Mutational analysis of a minibinder against an archaeal DUF359 protein

The target was a DUF359 domain-containing protein from Archaea.

Target sequence: MVSFYHSTVQKGVILVGEELQKRKRVKKVLTGNGHPLSITDYNSKLVVNYQPDVYFKLRNNKKMIFEILDSEEQKQDIIIADVIRSFLVEDVDSLIFIYKGDEEVEMRIIESLVTISMGLVYKGIPQNELPFGKSGVIRITKKQAMSPENVKREILKRRFSNIK

Starting minibinder sequence: EPLRLERFEDDDGSRMVWVTIDPDSFGISKSGRPSFDPNDPQVREDYREDMEEAQRIIREFRERDR

Predicted complex (target, then binder):
Amino acid sequence: MVSFYHSTVQKGVILVGEELQKRKRVKKVLTGNGHPLSITDYNSKLVVNYQPDVYFKLRNNKKMIFEILDSEEQKQDIIIADVIRSFLVEDVDSLIFIYKGDEEVEMRIIESLVTISMGLVYKGIPQNELPFGKSGVIRITKKQAMSPENVKREILKRRFSNIK
Amino acid sequence: EPLRLERFEDDDGSRMVWVTIDPDSFGISKSGRPSFDPNDPQVREDYREDMEEAQRIIREFRERDR
């Protein structure tokens, strides 16, 4: 069961992607459910499917991944899992979290991104295999998520389109 | 620096934060060590120093932006 907030934000992100496609910045707009991403453990050959809420394939074939956090008290475990899974996808440009909570949720996301990234480097993952050097954290309130069109307008107001 | 935080707001208060992480700035990357050894006291010290610097940057970001 997907909440109204999550569904509406997801549809809004899809509309953002379609707008960027018209502007020739995005090649494809995809959902993880319809087009899951594969994560392969090198040693075990195990393929695990990762289903981000939405992702864009950019013109350079790198992926911009979106994860929607639909709880005002988002558990850190969920944030950690999303960061780790996105790090294991090939050719990722960026990871964007969308949340509705307060500044404490924002800081929890930032702290998770930093802690996981540092832990991965200290675990010996080569720097050229880290998928992205940049992540975004976007607040979309429940009021702003009243329609997909409003979510689209709110996301496009940011300097989102100026990100490489 | 290991971490850069940039907040973007437009005229109506919409918010976005960009988080940029530079692994080349970490102590272990600067040390030239060929592999991670968690039992090496220097590796543990490098990790502690990097974490403290990152937390300092986060704290300053929070205080600066209210």

All structures and binding effects were computational predictions, with no experimental measurements behind them.

Design 1 examined D50L, which was predicted to reduce binding greatly. In the starting template, D50 of helix 2 lay against target M118 and hydrogen-bonded to target Y122. Leucine cannot form that bond, which may explain why the mutant could not be placed reliably on the target.

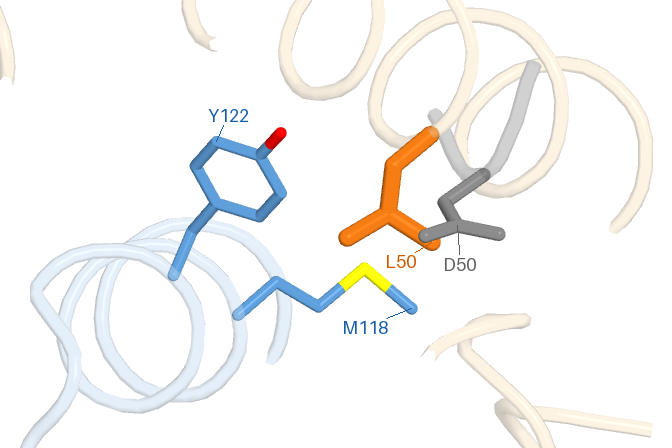
D50L near target M118 and Y122, with the old side chain gray, the new one orange and target residues blue. In every panel, a dashed line is a polar contact in that particular model; the text follows the consensus of the predictions, so the two can differ.

The predicted consequence of W18Q (design 2) was much weaker binding. W18, on strand 2, had covered target I96, K134, S135, G136 and I163. No dependable complex emerged with the smaller, polar glutamine, suggesting that this patch needed a broad nonpolar surface.

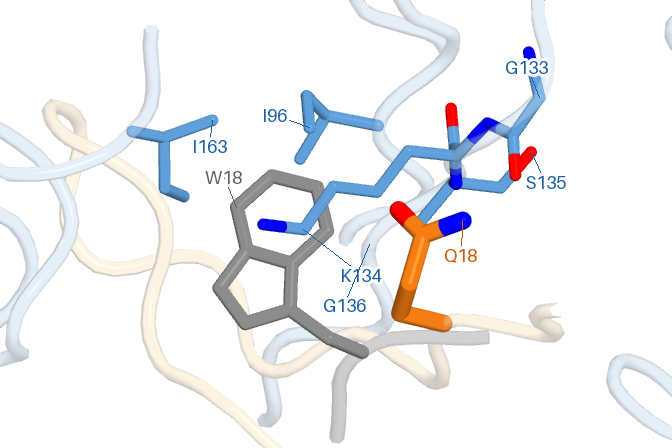
W18Q, overlaid on the template pose, near target I96, K134, S135, G136 and I163.

Against the target, A54M (design 3) made for a better predicted binder. A54, in helix 2, had only grazed target V114 and M118, whereas methionine packed against both, probably filling a hydrophobic gap. Binder I21, Y47 and F61 also gained contacts, while P23 lost its contact with target Q127. This design became the template.

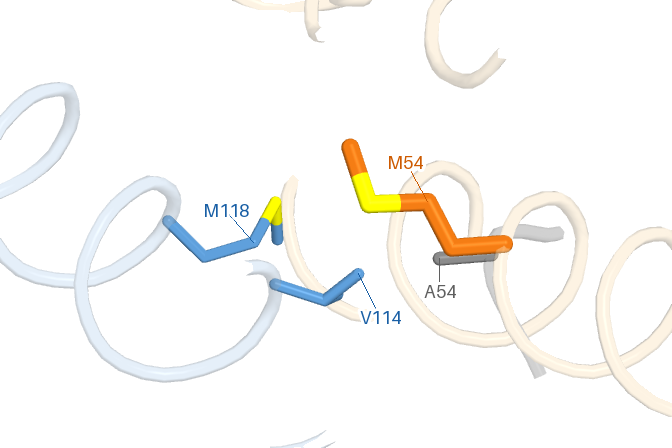
A54M near target V114 and M118.

R7F/F8E/M54F (design 4) yielded a far looser binder in the model. On strand 1, R7 gave up its salt bridge to target E106, and position 8 exchanged packing on target R159 for a salt bridge to target R158. F54 still touched target V114 and M118. Elsewhere, binder D10 gained a salt bridge, but S14 and I21 lost hydrogen bonds. This design alone could not separate the mutations' effects.

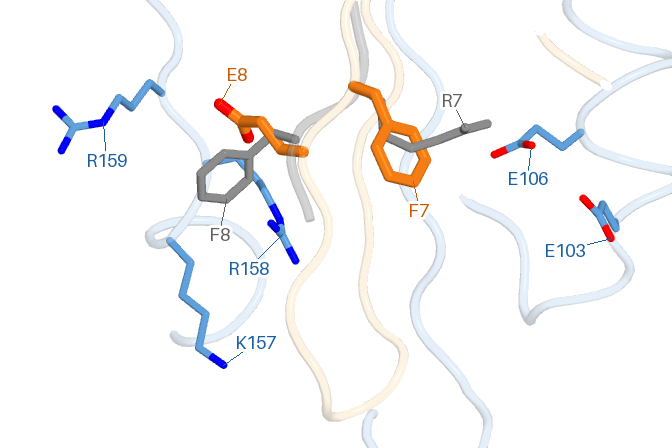
R7F/F8E near target E103, E106, K157, R158 and R159.

T20Q (design 5) was classified as reducing predicted affinity. T20, on strand 2, had just brushed target G133, and the longer glutamine reached target K134. The added contact did not explain the decline.

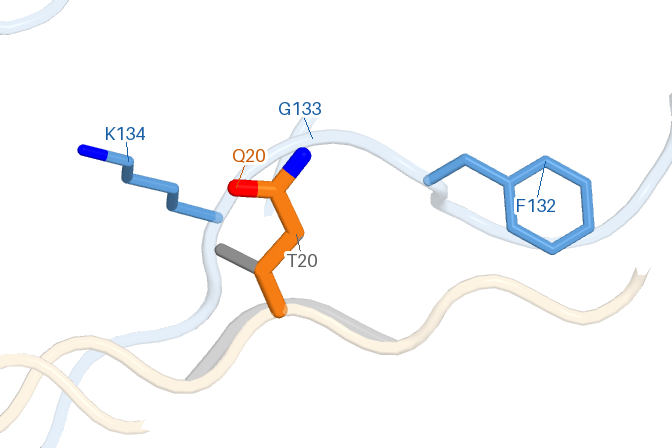
T20Q near target F132, G133 and K134.

With V17Y in place (design 6), the binder was predicted to fall far short of the template. V17 had rested on target E106 while pairing its backbone with target V137. Tyrosine kept both interactions, hydrogen-bonded to E106 and packed against V137. However, binder R7 lost its salt bridge and I21 its backbone bond to target G133, so the large ring may have disturbed the seating of strand 2.

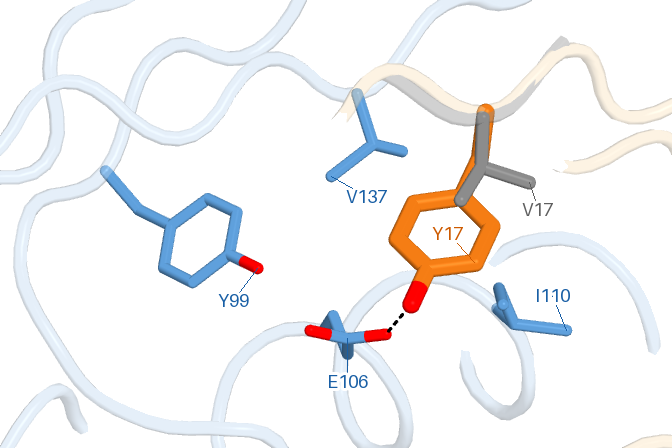
V17Y near target Y99, E106, I110 and V137.

Design 7 examined R7L, which was predicted to enhance binding. The salt bridge from strand 1 to target E106 disappeared, leucine made no consistent target contact, and binder F61 lost its packing on target M107. These changes did not account for the gain, but the salt bridge was evidently dispensable. R7L joined A54M in the template.

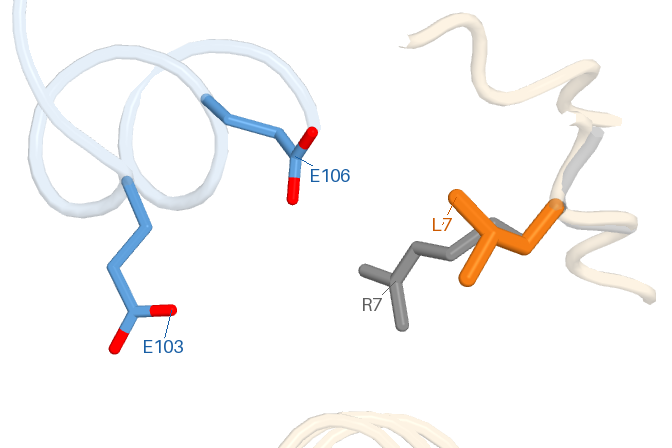
R7L near target E103 and E106.

The computed consequence of D46F (design 8) was greatly weakened binding. D46, in helix 2, had contacted target Y122 through packing and a backbone hydrogen bond. The mutant's position on the target was uncertain, perhaps because this closely fitted site tolerated little beyond a short side chain.

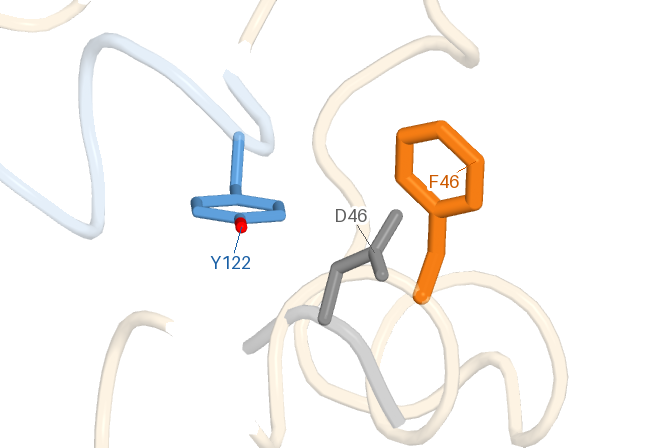
D46F, overlaid on the template pose, near target Y122.

Y47I (design 9) made for a much worse predicted binder. Y47, also in helix 2, had lain against target M118 and Y122, with a backbone hydrogen bond to the latter. Isoleucine gave no credible arrangement, possibly because it lacks tyrosine's reach, flat ring and hydroxyl.

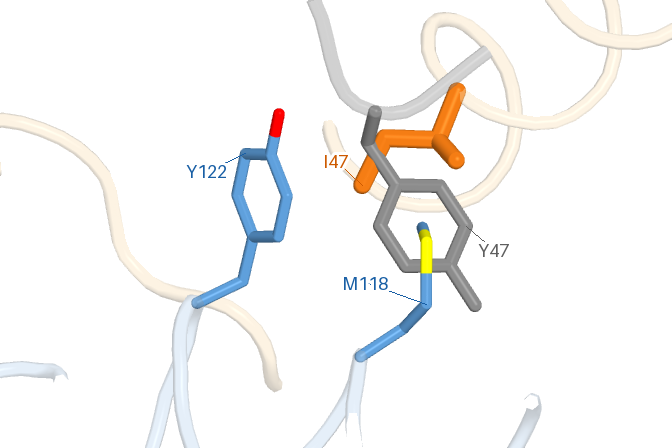
Y47I, overlaid on the template pose, near target M118 and Y122.

G13P (design 10) was predicted to yield a far looser binder, and its complex was poorly defined. G13, at the start of strand 2, had scarcely met target Q144. Proline restricts backbone geometry and may therefore have distorted the turn leading into this strand.

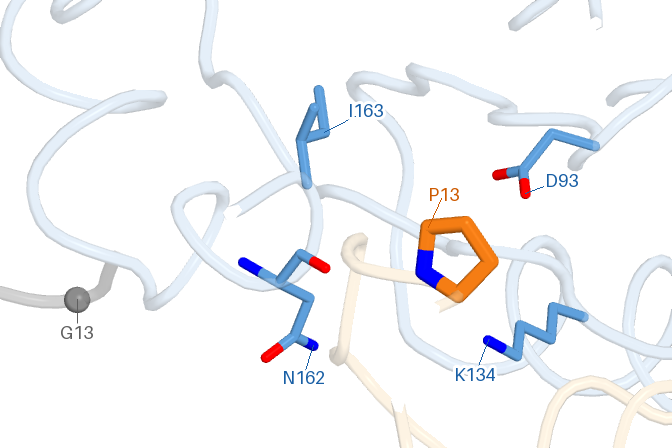
G13P, overlaid on the template pose, near target D93, K134, N162 and I163.

L3W (design 11) was classified as strongly affinity-reducing in the prediction. L3, on strand 1, had sat against target V114. Tryptophan left the binding mode unresolved, suggesting that its ring was too large for this hydrophobic site.

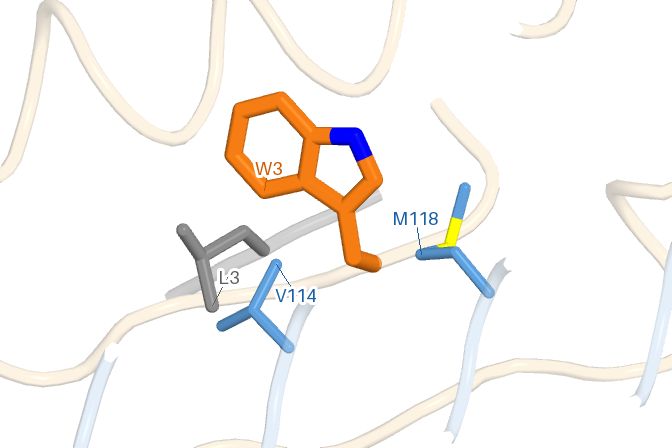
L3W near target V114 and M118.

With M54F in place (design 12), the modelled binder badly underperformed the template. M54 had fitted against target V114 and M118, but the mutant could not be positioned with confidence. Since methionine had also surpassed alanine, the site seemed to reward added bulk that could flex, unlike a rigid ring. M54F may thus have contributed to the decline in design 4.

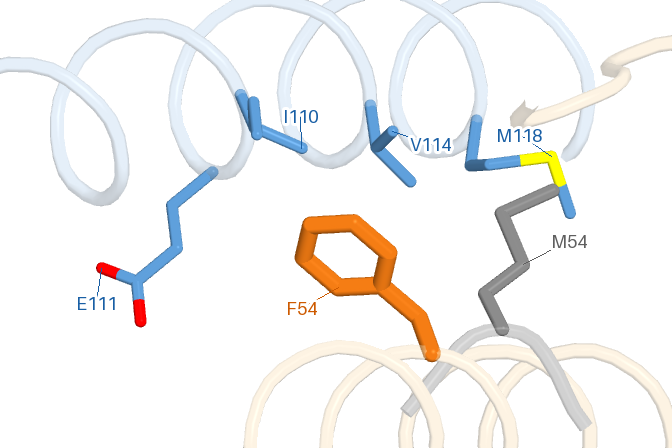
M54F near target I110, E111, V114 and M118.

Design 13 examined D10P/R15Q/I21V, which was predicted to reduce binding sharply. D10, on strand 1, had formed salt bridges with target K157 and R158. On strand 2, R15 had formed one with target E106, and I21 had packed against target L113, V114, S117 and L130. No reliable complex was obtained. Lost charges, reduced packing or proline in a strand could each have contributed.

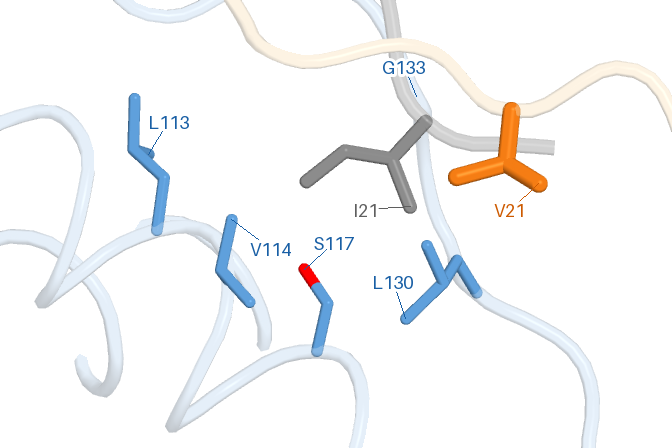
I21V, overlaid on the template pose, near target L113, V114, S117, L130 and G133.

The expected consequence of S14G/Y47F/D50E (design 14) was much weaker binding. Position 14, on strand 2, lost its hydrogen bonds to target Q144 and E154. F47 still packed against target M118 and Y122, and E50 against M118, but neither hydrogen-bonded to Y122. Binder I28 and V43 also lost interactions with that tyrosine. Despite a new salt bridge from binder E6 to target K134, the combined loss of polar contacts probably dominated.

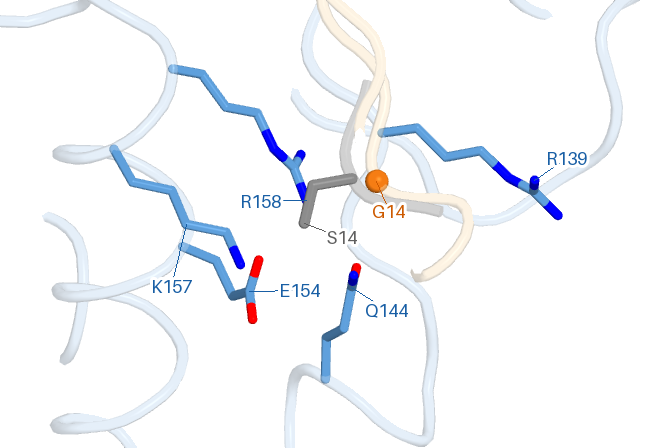
S14G near target R139, Q144, E154, K157 and R158.

V17T/G27A/D46E (design 15) made for a far worse predicted binder, with no trustworthy placement. V17 had paired with target V137, G27 of helix 1 had lightly touched target Y122, and D46 had bonded to that same tyrosine. Either the added polarity on strand 2 or crowding around Y122 might have been responsible.

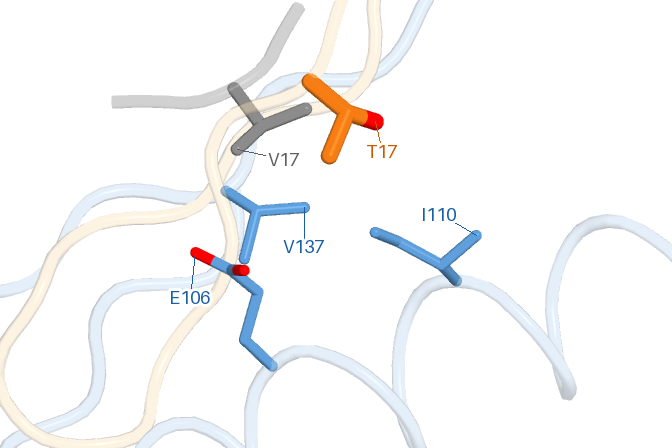
V17T, overlaid on the template pose, near target E106, I110 and V137.

F36W/D50W/I58L (design 16) yielded a much looser computed binder whose orientation remained uncertain. Loop residue F36 had contacted target Y122 and K123, and I58 of helix 2 had contacted target M107 and I110. Replacing D50, the hydrogen-bond partner of Y122, was a plausible cause given design 1, although it was not isolated here.

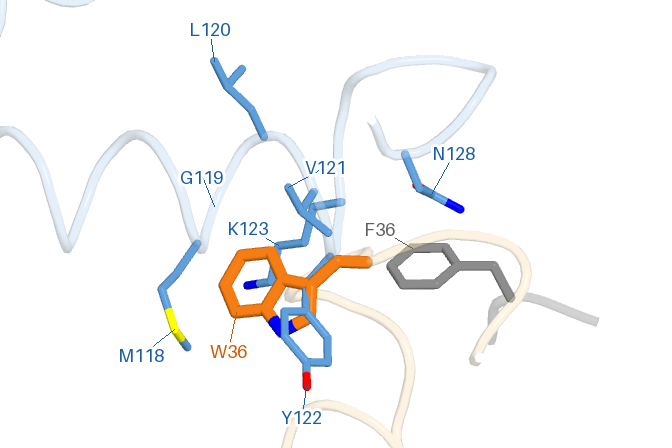
F36W, overlaid on the template pose, near target M118, V121, Y122, K123 and N128.

F8Y/S29N/F36W (design 17) was classified as enhancing predicted affinity. Y8 preserved the aromatic packing on target R159. In helix 1, S29 had lacked a stable partner, whereas N29 hydrogen-bonded to target N128, including its backbone. W36 retained contact with target K123 but not Y122. The asparagine's new bonds offered a possible explanation, though no mutation could be credited individually. All three entered the template.

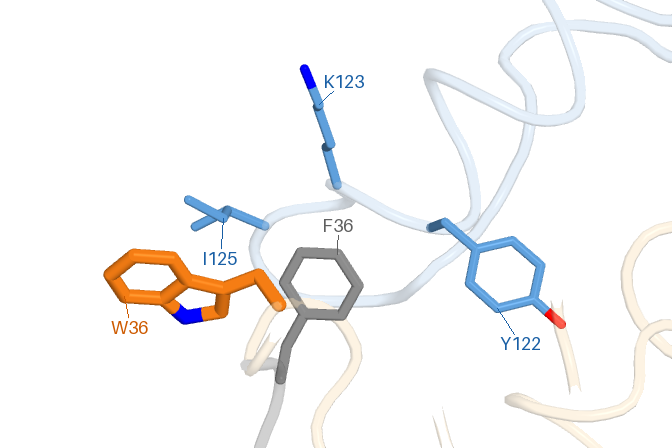
F36W near target Y122, K123 and I125.

With I21H/P23K/F26M in place (design 18), the binder was predicted to trail the template by a wide margin, and no convincing complex formed. I21 had anchored strand 2 against target L113, V114, S117 and L130. In the following loop, P23 had contacted target V121 and L130, and F26 target M118, V121 and Y122. Polar residues and a lost aromatic ring probably suited this largely hydrophobic surface poorly.

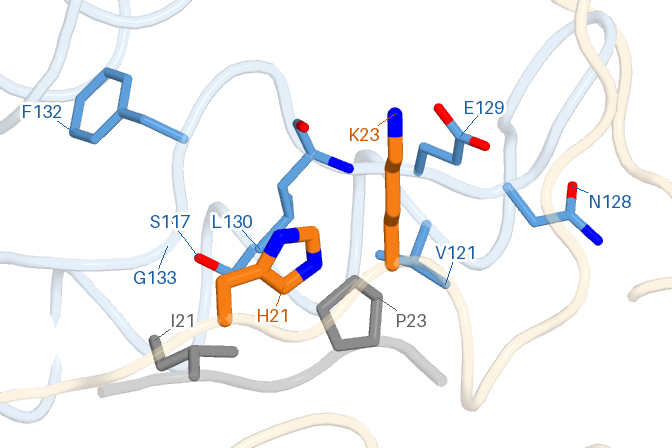
I21H/P23K, overlaid on the template pose, near target S117, V121, N128, L130 and G133.

The best overall was design 17, carrying R7L/F8Y/S29N/F36W/A54M. It had a confidently modelled interface and was predicted to bind far better than the starting minibinder.

Final sequence: EPLRLELYEDDDGSRMVWVTIDPDSFGINKSGRPSWDPNDPQVREDYREDMEEMQRIIREFRERDR

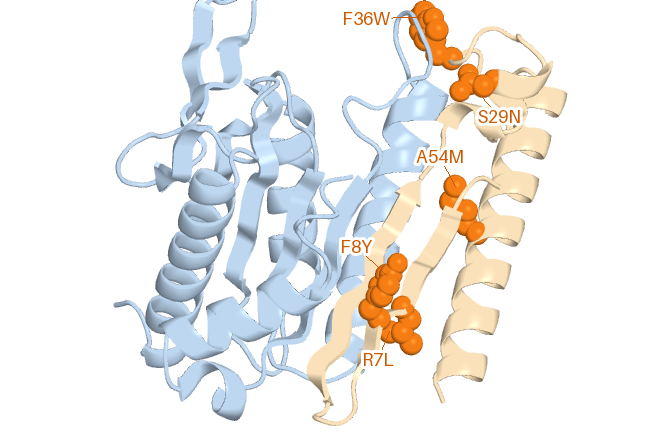
The final complex, with the target pale blue, the binder pale orange and side chains differing from the start shown as orange spheres.

Overall, the predictions favored a binder whose strand 2 paired with the target backbone at G133, S135, V137 and R139, with a small residue at binder position 17, a large aromatic at 18 and threonine over glutamine at 20. The target helix bearing V114 and M118 was best served by aliphatic residues at binder positions 3 and 21 and a flexible methionine at 54. Target Y122 was best surrounded by binder D46, Y47 and D50, combining packing with hydrogen bonds. Support for S14, I21, P23, F26 and the Y8/N29/W36 set came only from combined mutations, while leucine was preferred to arginine at 7 for unclear reasons. The predictions disfavored aromatic rings at binder positions 3, 17, 46 and 54, proline at 13, and loss of the hydrogen bonds to target Y122.